Antibody variants against YpaA

The target was YpaA, an uncharacterized protein from Lactococcus lactis subsp. lactis.

Target sequence: MTILTIILSLLVALEFFYIMYLETFATSSKTTSRVFNMGKEELERSSVQTLFKNQGIYNGLIGLGLIYAIFFSSAQLEIVRLLLIYIILVALYGSLTSNKKIILTQGGLAILALISSFF

Starting antibody Fv, with heavy (HC) and light (LC) chains each numbered sequentially: VH: QVQLQQSGPRLVRPSQTLSLTCAISGDSLSTSVLELSWIRQSPSRGLEWLGRTELDLFQDNDYAVSVKSRITVNPDTSRNQFTLQLNSVTPEDTALYYCARKPFFALTEETKREYWGQGTLVTVSS VL: QSALTQPASVSGSPGQSITISCTGTSSDVGGYTLVSWYQQHPDKAPKVLLYENSKRFSGVSSRFSGSKSGNTASLTISGLQAEDQADYHCSSYNSDDLKVFGGGTKLTVL

Folding the sequences together gives this model.
Amino acid sequence: MTILTIILSLLVALEFFYIMYLETFATSSKTTSRVFNMGKEELERSSVQTLFKNQGIYNGLIGLGLIYAIFFSSAQLEIVRLLLIYIILVALYGSLTSNKKIILTQGGLAILALISSFF
Amino acid sequence: QVQLQQSGPRLVRPSQTLSLTCAISGDSLSTSVLELSWIRQSPSRGLEWLGRTELDLFQDNDYAVSVKSRITVNPDTSRNQFTLQLNSVTPEDTALYYCARKPFFALTEETKREYWGQGTLVTVSS
Amino acid sequence: QSALTQPASVSGSPGQSITISCTGTSSDVGGYTLVSWYQQHPDKAPKVLLYENSKRFSGVSSRFSGSKSGNTASLTISGLQAEDQADYHCSSYNSDDLKVFGGGTKLTVL
């Protein structure tokens, strides 16, 4: 993998650790309310709390998967591409069903990283 | 177990600044993601929420409109405490002041419970 | 002010059921807003009884129940006991995500 792809993929991992922090650990905070455009009362519902906290774990594990692929896997490029495609497809679904900006906010760096992996 | 211990003066002169401290034991503010708030109680107004500070990566504050121009809530994570400062007090600020703590992260619904300090009666009088 | 409205006092005899109301607006109690209920004994800090309109914290008796309809939330205490004599406060968030309290209700057990 090129140094550019490594840097972009690391930025994707950091973004997904930040998303995990907001969803799992700071679920009803003002920052999370602003980032996800959800009121504090919505975020404090127990059903939302359960779903957000679990979703945050999924997102954090994707970030860990990228770290593993970059530094510890013999199939580095293959795994990075797989995870980036996963991220893009999930972000595409979110942009079609919820907020159109999700493809940019959650998938934008992943798109750049995936494109860079072909050069 | 989490406990909140309040301290501060019980008498404040009009136009001065009311300053109260809330010390937390059984939890570490430097590693916790939580909300810290102040509430006061008077016979004429009942319970009145004054404001909060959120301890996350970016720390945010929100204040009640009635006191927004005069209030500051400051955490001191190194001393495991947080403070209320209310400027330009009047006798109408005489009340029983409470601090409270509510975590954002909890493994069960019960650990979302809000814990309150013992209360500090503050009289604003000449 | 835009405080939530509660009756000033309510009374009941041991064993009876009583209901305390908390009335707000469509932008606080009536919206997506989740109402909490606090019990406050004399010379003590308030304790949270109910959250999310009707959910009880561990250690809170099943005699305490809550509901919400329109712009009004209700706390019901069944099987009234002498130790239930206290002040009861409701709270919610307003449209600016700031916390607001009701005026409080003094429950007297006869």

Every structure and every effect on binding described here came from computation, and none was measured.

The first variant was HC Glu54His + HC Phe105Tyr. The glutamate had rested against target Ser29 and Lys30 and formed a salt bridge with Lys40, while the phenylalanine lay on target Thr24 and Phe25. In a word, the prediction was worse, and by a wide margin. No reliable bound structure emerged, so contacts could not explain the result, though removing an acid beside two lysines was a plausible cause. The starting design remained the incumbent, the best so far.

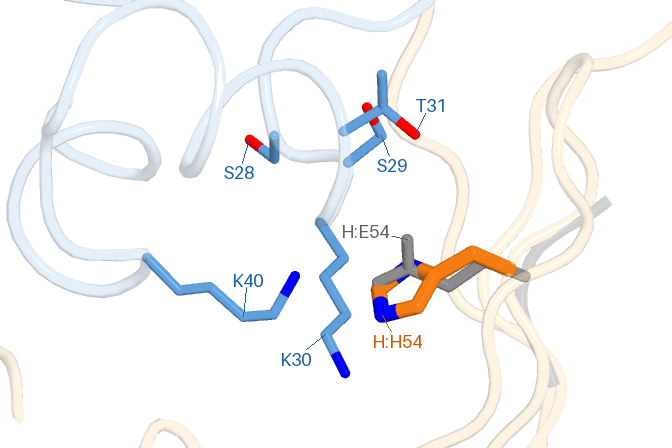
HC Glu54His is shown with target Ser29, Lys30 and Lys40, with the old side chain gray, the new one orange and target residues blue. Here and below, any dashes link polar atoms that lie close in one sampled model; a bond that most other predictions lack is treated as absent in the text.

Next came HC Val33Ile + HC Phe104Leu + HC Phe105Tyr. On the target, the valine had touched Tyr21 and Ala26, the first ring Ala26, Ser28 and Ser29, and the second Thr24 and Phe25. When assessed, this variant was predicted to slightly outperform the incumbent, and replaced it. The isoleucine reached target Tyr21 and Phe25, the leucine kept only Ser29, and the tyrosine kept Phe25. The longer isoleucine may have offset the packing lost elsewhere, but no mutation was isolated.

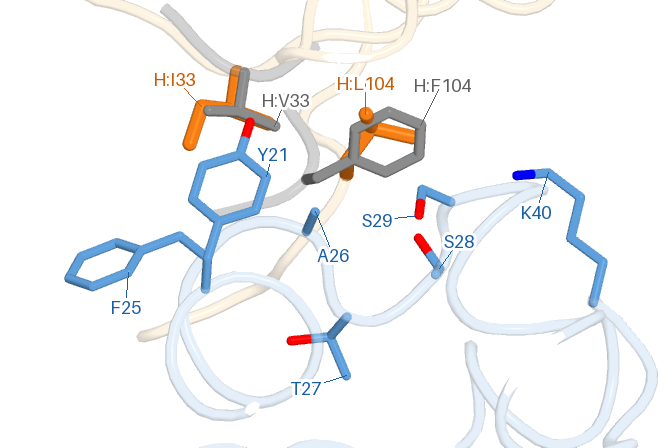
HC Phe104Leu and HC Val33Ile are shown with target Tyr21, Phe25, Ala26 and Ser29.

HC Glu54Asn + LC Tyr51Thr replaced the acid paired with target Lys40 and a framework tyrosine that grazed target Ser46. The variant was classed as sharply lowering predicted affinity and was dropped. It could not be placed on the target with confidence, so the lost charge was again only a suspect.

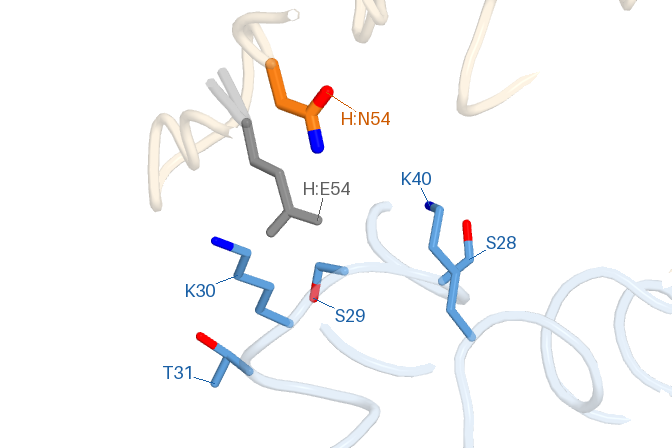
HC Glu54Asn is shown with target Ser29, Lys30 and Lys40.

HC Tyr105Phe + LC Thr33Glu changed the ring lying on target Phe25 and a threonine that scarcely reached target Glu41 and Arg45. The computed verdict, in short, was much better, and this became the incumbent. The phenylalanine stayed on target Phe25, while the new glutamate formed a salt bridge with Arg45 and hydrogen-bonded to Glu41 through its own backbone. The added charge pair offered a likely explanation, although the two mutations came together.

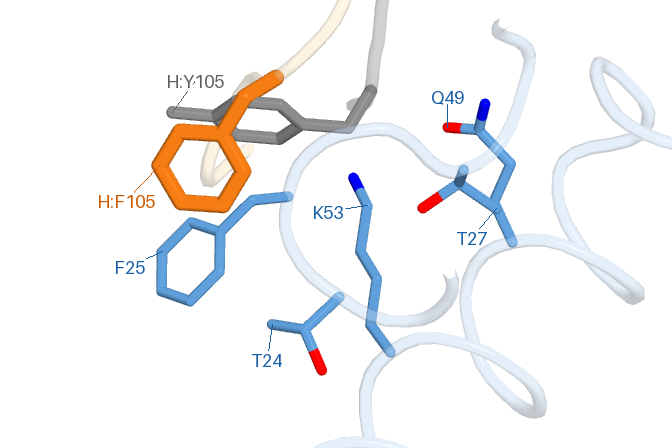
HC Tyr105Phe is shown with target Thr24, Phe25 and Lys53.

HC Glu54Asp + HC Phe58Ile + LC Asp97Ser altered two acids contacting target Lys40 and a ring touching target Tyr18, Tyr21, Leu22 and Thr31. In the calculation, the binder performed like the incumbent, which stayed. HC Asp54 lost the salt bridge but kept a hydrogen bond to the target Lys30 backbone, HC Ile58 touched only target Thr31, and LC Ser97 still bonded to the target Lys40 backbone. These smaller residues apparently preserved enough of the interface.

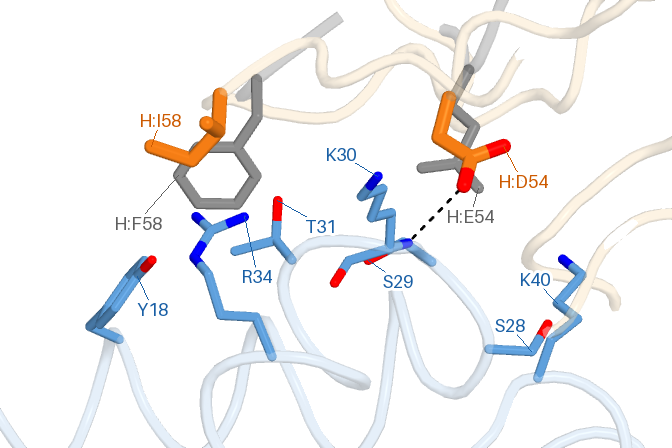
HC Glu54Asp and HC Phe58Ile are shown with target Tyr18, Lys30, Thr31 and Lys40.

In HC Asp60Glu + HC Pro103Leu, the aspartate had touched target Lys30 and hydrogen-bonded to Thr31, whereas the proline had no lasting contact. The variant was annotated as likely to preserve predicted affinity and was not kept. The longer acid traded its hydrogen bond for a salt bridge with target Arg34, perhaps an even exchange, and the leucine found no steady partner.

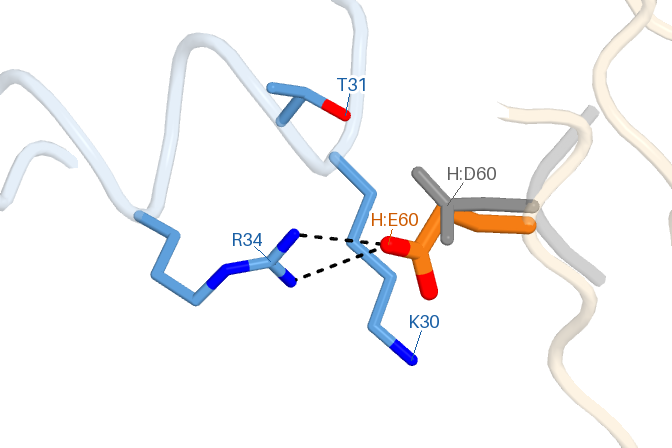
HC Asp60Glu is shown with target Lys30, Thr31 and Arg34.

HC Glu54Gln + LC Glu52Asn turned two acids into amides. The first had paired with target Lys40, and the second had touched target Arg45 and hydrogen-bonded to Ser46. One word summed up the prediction: worse. Both amides kept hydrogen bonds to the target, but the HC 54 salt bridge was gone. This suggested that charge mattered at one or both sites, and the incumbent stood.

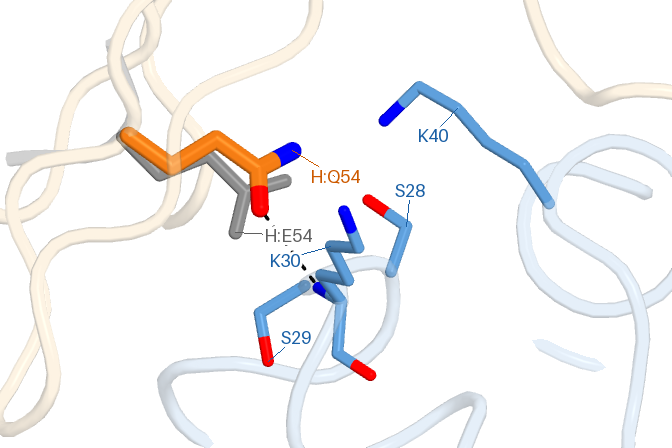
HC Glu54Gln is shown with target Ser29, Lys30 and Lys40.

HC Phe105Tyr + LC Gly30Arg changed the ring on target Phe25 and a glycine that skimmed target Glu41. On assessment, modelled binding roughly matched the incumbent's, and neither mutation was retained. The tyrosine lay on target Thr24 and Phe25, and the arginine only brushed Gly39 and Glu41. There seemed to be room for the extra hydroxyl.

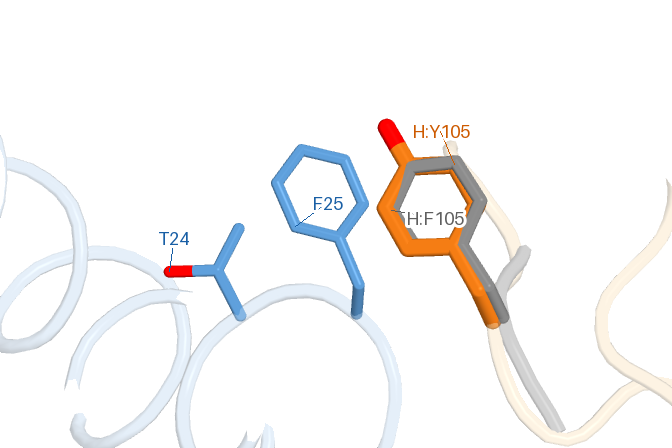
HC Phe105Tyr is shown with target Thr24 and Phe25.

HC Asp60Glu + HC Leu104Phe revisited the acid bonded to target Thr31 and a leucine by then only loosely touching target Phe25, Ser28, Ser29 and Lys40. The variant was rated as slightly enhancing predicted affinity and became the incumbent. The glutamate again paired with target Arg34. The phenylalanine covered target Ala26, Ser28 and Ser29, and its backbone hydrogen-bonded to Lys53. Since HC Asp60Glu had appeared in a neutral variant, the ring was the likelier contributor, though it was not tested alone. HC Glu54 meanwhile lost its salt bridge, suggesting that this particular pairing was dispensable.

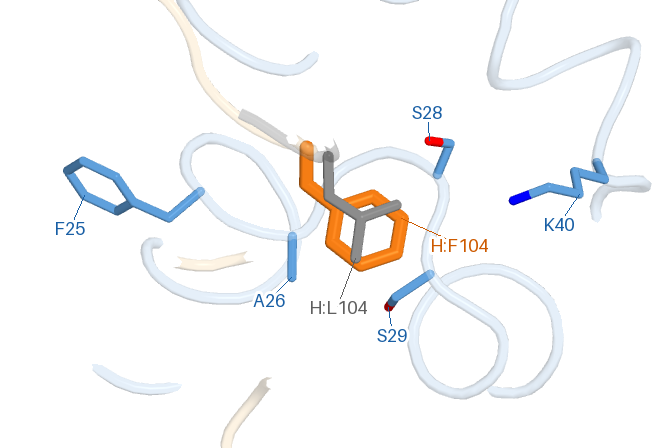
HC Leu104Phe is shown with target Ala26, Ser28 and Ser29.

HC Arg52Gln + LC Tyr32Glu replaced an arginine lying against the like-charged target Lys40 and a tyrosine whose backbone bonded to target Glu41. Put briefly, predicted binding was worse, and the variant was set aside. Both new residues made only glancing contact, and LC Glu33 and LC Ser92 lost their hydrogen bonds to target Glu41. Lost packing, or a new acid beside that glutamate, may have outweighed any relief of repulsion.

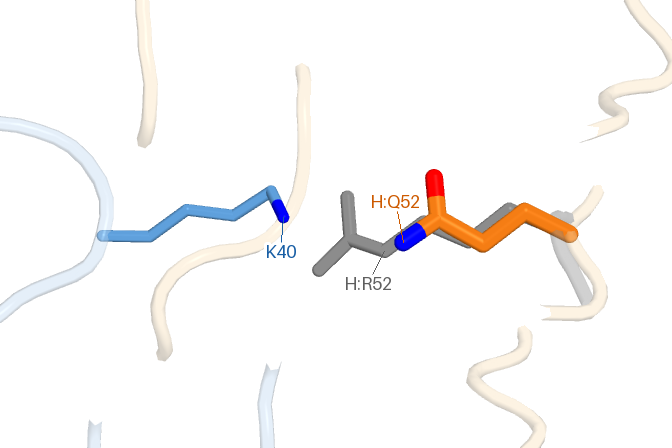
HC Arg52Gln is shown with target Lys40.

In HC Asp56Asn + HC Phe104Leu, the aspartate had rested on target Tyr21 and the ring on target Ala26, Ser28 and Ser29. The binder was computed to underperform the incumbent and was not kept. Neither replacement packed closely, and HC Ile33 slipped off target Tyr21 and Ala26. Leucine probably covered the loop less well than a flat ring, a cost that other mutations could have masked earlier, but the asparagine may also have contributed.

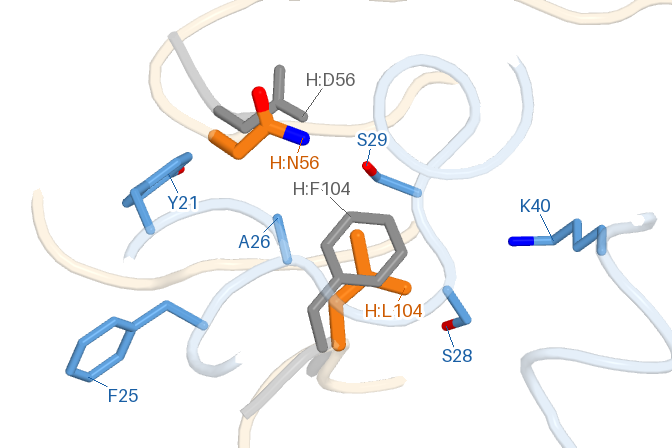
HC Phe104Leu and HC Asp56Asn are shown with target Tyr21, Ala26, Ser28 and Ser29.

HC Phe105Thr + LC Glu33Tyr exchanged the ring on target Thr24 and Phe25 and the acid paired with target Arg45. The prediction marked this variant as strongly affinity-lowering, so the incumbent stayed. The threonine hydrogen-bonded to the target backbone at Thr24, Phe25 and Thr27, and the tyrosine leaned on target Glu41. The new polar contacts apparently could not make up for losing the aromatic packing and the salt bridge together.

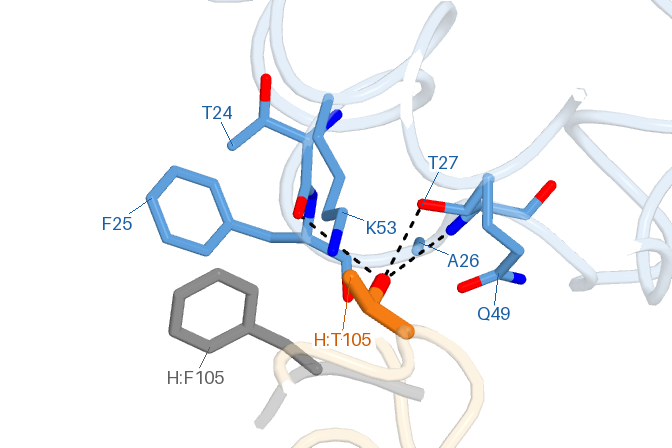
HC Phe105Thr is shown with target Thr24, Phe25, Thr27 and Lys53.

HC Leu57Ile + HC Phe105Tyr altered residues lying against target Tyr21 and against Thr24 and Phe25, respectively. The word for this prediction was neutral, and the incumbent held. Both replacements kept those contacts, including a hydrogen bond from the HC 57 backbone to target Tyr21, presumably because size and character changed little.

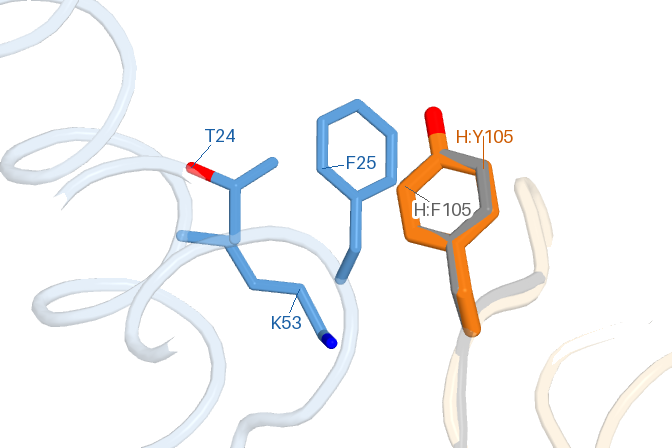
HC Phe105Tyr is shown with target Thr24, Phe25 and Lys53.

HC Glu54Asp + HC Lys112Leu shortened the acid beside target Ser29 and Lys30 and replaced a lysine with no stable contact. The binder was expected to perform like the incumbent and was not adopted. The aspartate retained the hydrogen bond to the target Lys30 backbone, and the leucine remained unengaged. Either acid seemed to suit this lysine-rich patch.

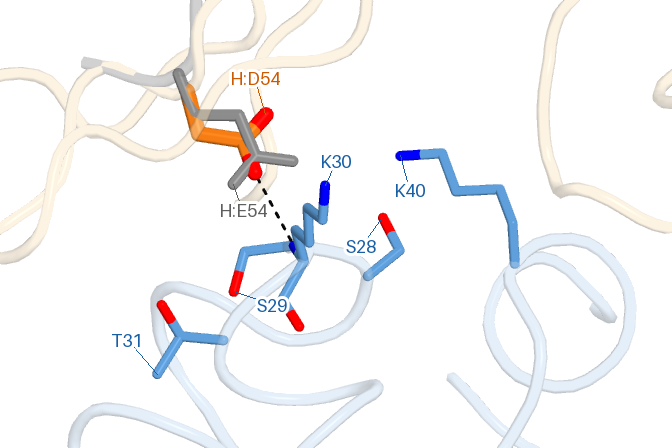
HC Glu54Asp is shown with target Ser29, Lys30 and Lys40.

HC Phe104His + LC Asp97Leu changed the ring over target Ala26, Ser28 and Ser29 and the aspartate bonded to the target Lys40 backbone. The variant was classed as greatly lowering computed affinity and was discarded. No dependable structure was available to explain why. A smaller, more polar ring and a leucine side chain unable to hydrogen-bond were both possible causes.

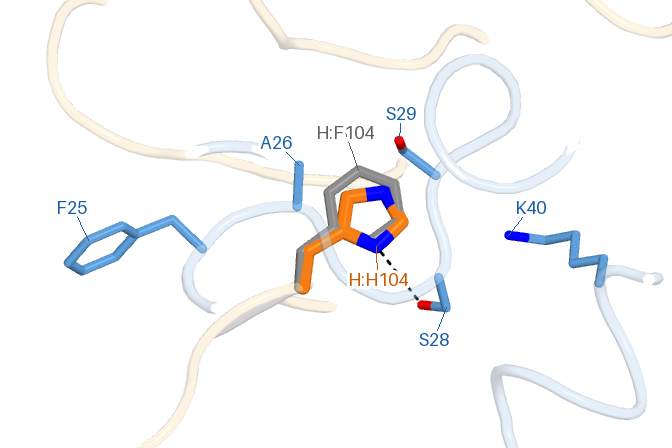
HC Phe104His is shown with target Ala26, Ser28 and Ser29.

The best design overall was the incumbent established by HC Asp60Glu + HC Leu104Phe. It differed from the start by HC Val33Ile + HC Asp60Glu + LC Thr33Glu and was predicted to bind far better, with moderate confidence in the modelled interface.

Final sequence: VH: QVQLQQSGPRLVRPSQTLSLTCAISGDSLSTSILELSWIRQSPSRGLEWLGRTELDLFQENDYAVSVKSRITVNPDTSRNQFTLQLNSVTPEDTALYYCARKPFFALTEETKREYWGQGTLVTVSS VL: QSALTQPASVSGSPGQSITISCTGTSSDVGGYELVSWYQQHPDKAPKVLLYENSKRFSGVSSRFSGSKSGNTASLTISGLQAEDQADYHCSSYNSDDLKVFGGGTKLTVL

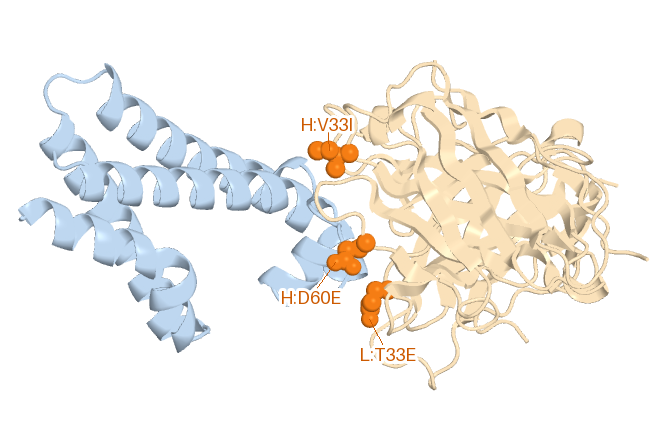
The whole final complex is shown with the target pale blue, the binder pale orange and the side chains that differ from the start as orange spheres.

Overall, the predictions favored acids facing the target's basic residues: LC Glu33 at Arg45, HC Glu35 at Lys40, HC Asp62 at Lys30 and HC Glu60 at Arg34, although aspartate at HC 60 served about as well. HC 54 accepted glutamate or aspartate, while every variant lacking an acid there fared worse, always alongside a second mutation. For packing, the predictions favored phenylalanine at HC 104 over target Ala26, Ser28 and Ser29, phenylalanine or tyrosine at HC 105 on target Phe25, and branched hydrophobic residues at HC 33 and HC 57 against target Tyr21. LC 97 appeared to need a small hydrogen-bonding side chain for the target Lys40 backbone. Because mutations came in groups, the warnings were also inferences: the predictions argued against neutralizing the interface acids, shrinking the rings at HC 104 and HC 105, making LC 97 hydrophobic, or disturbing the LC hydrogen bonds around target Glu41.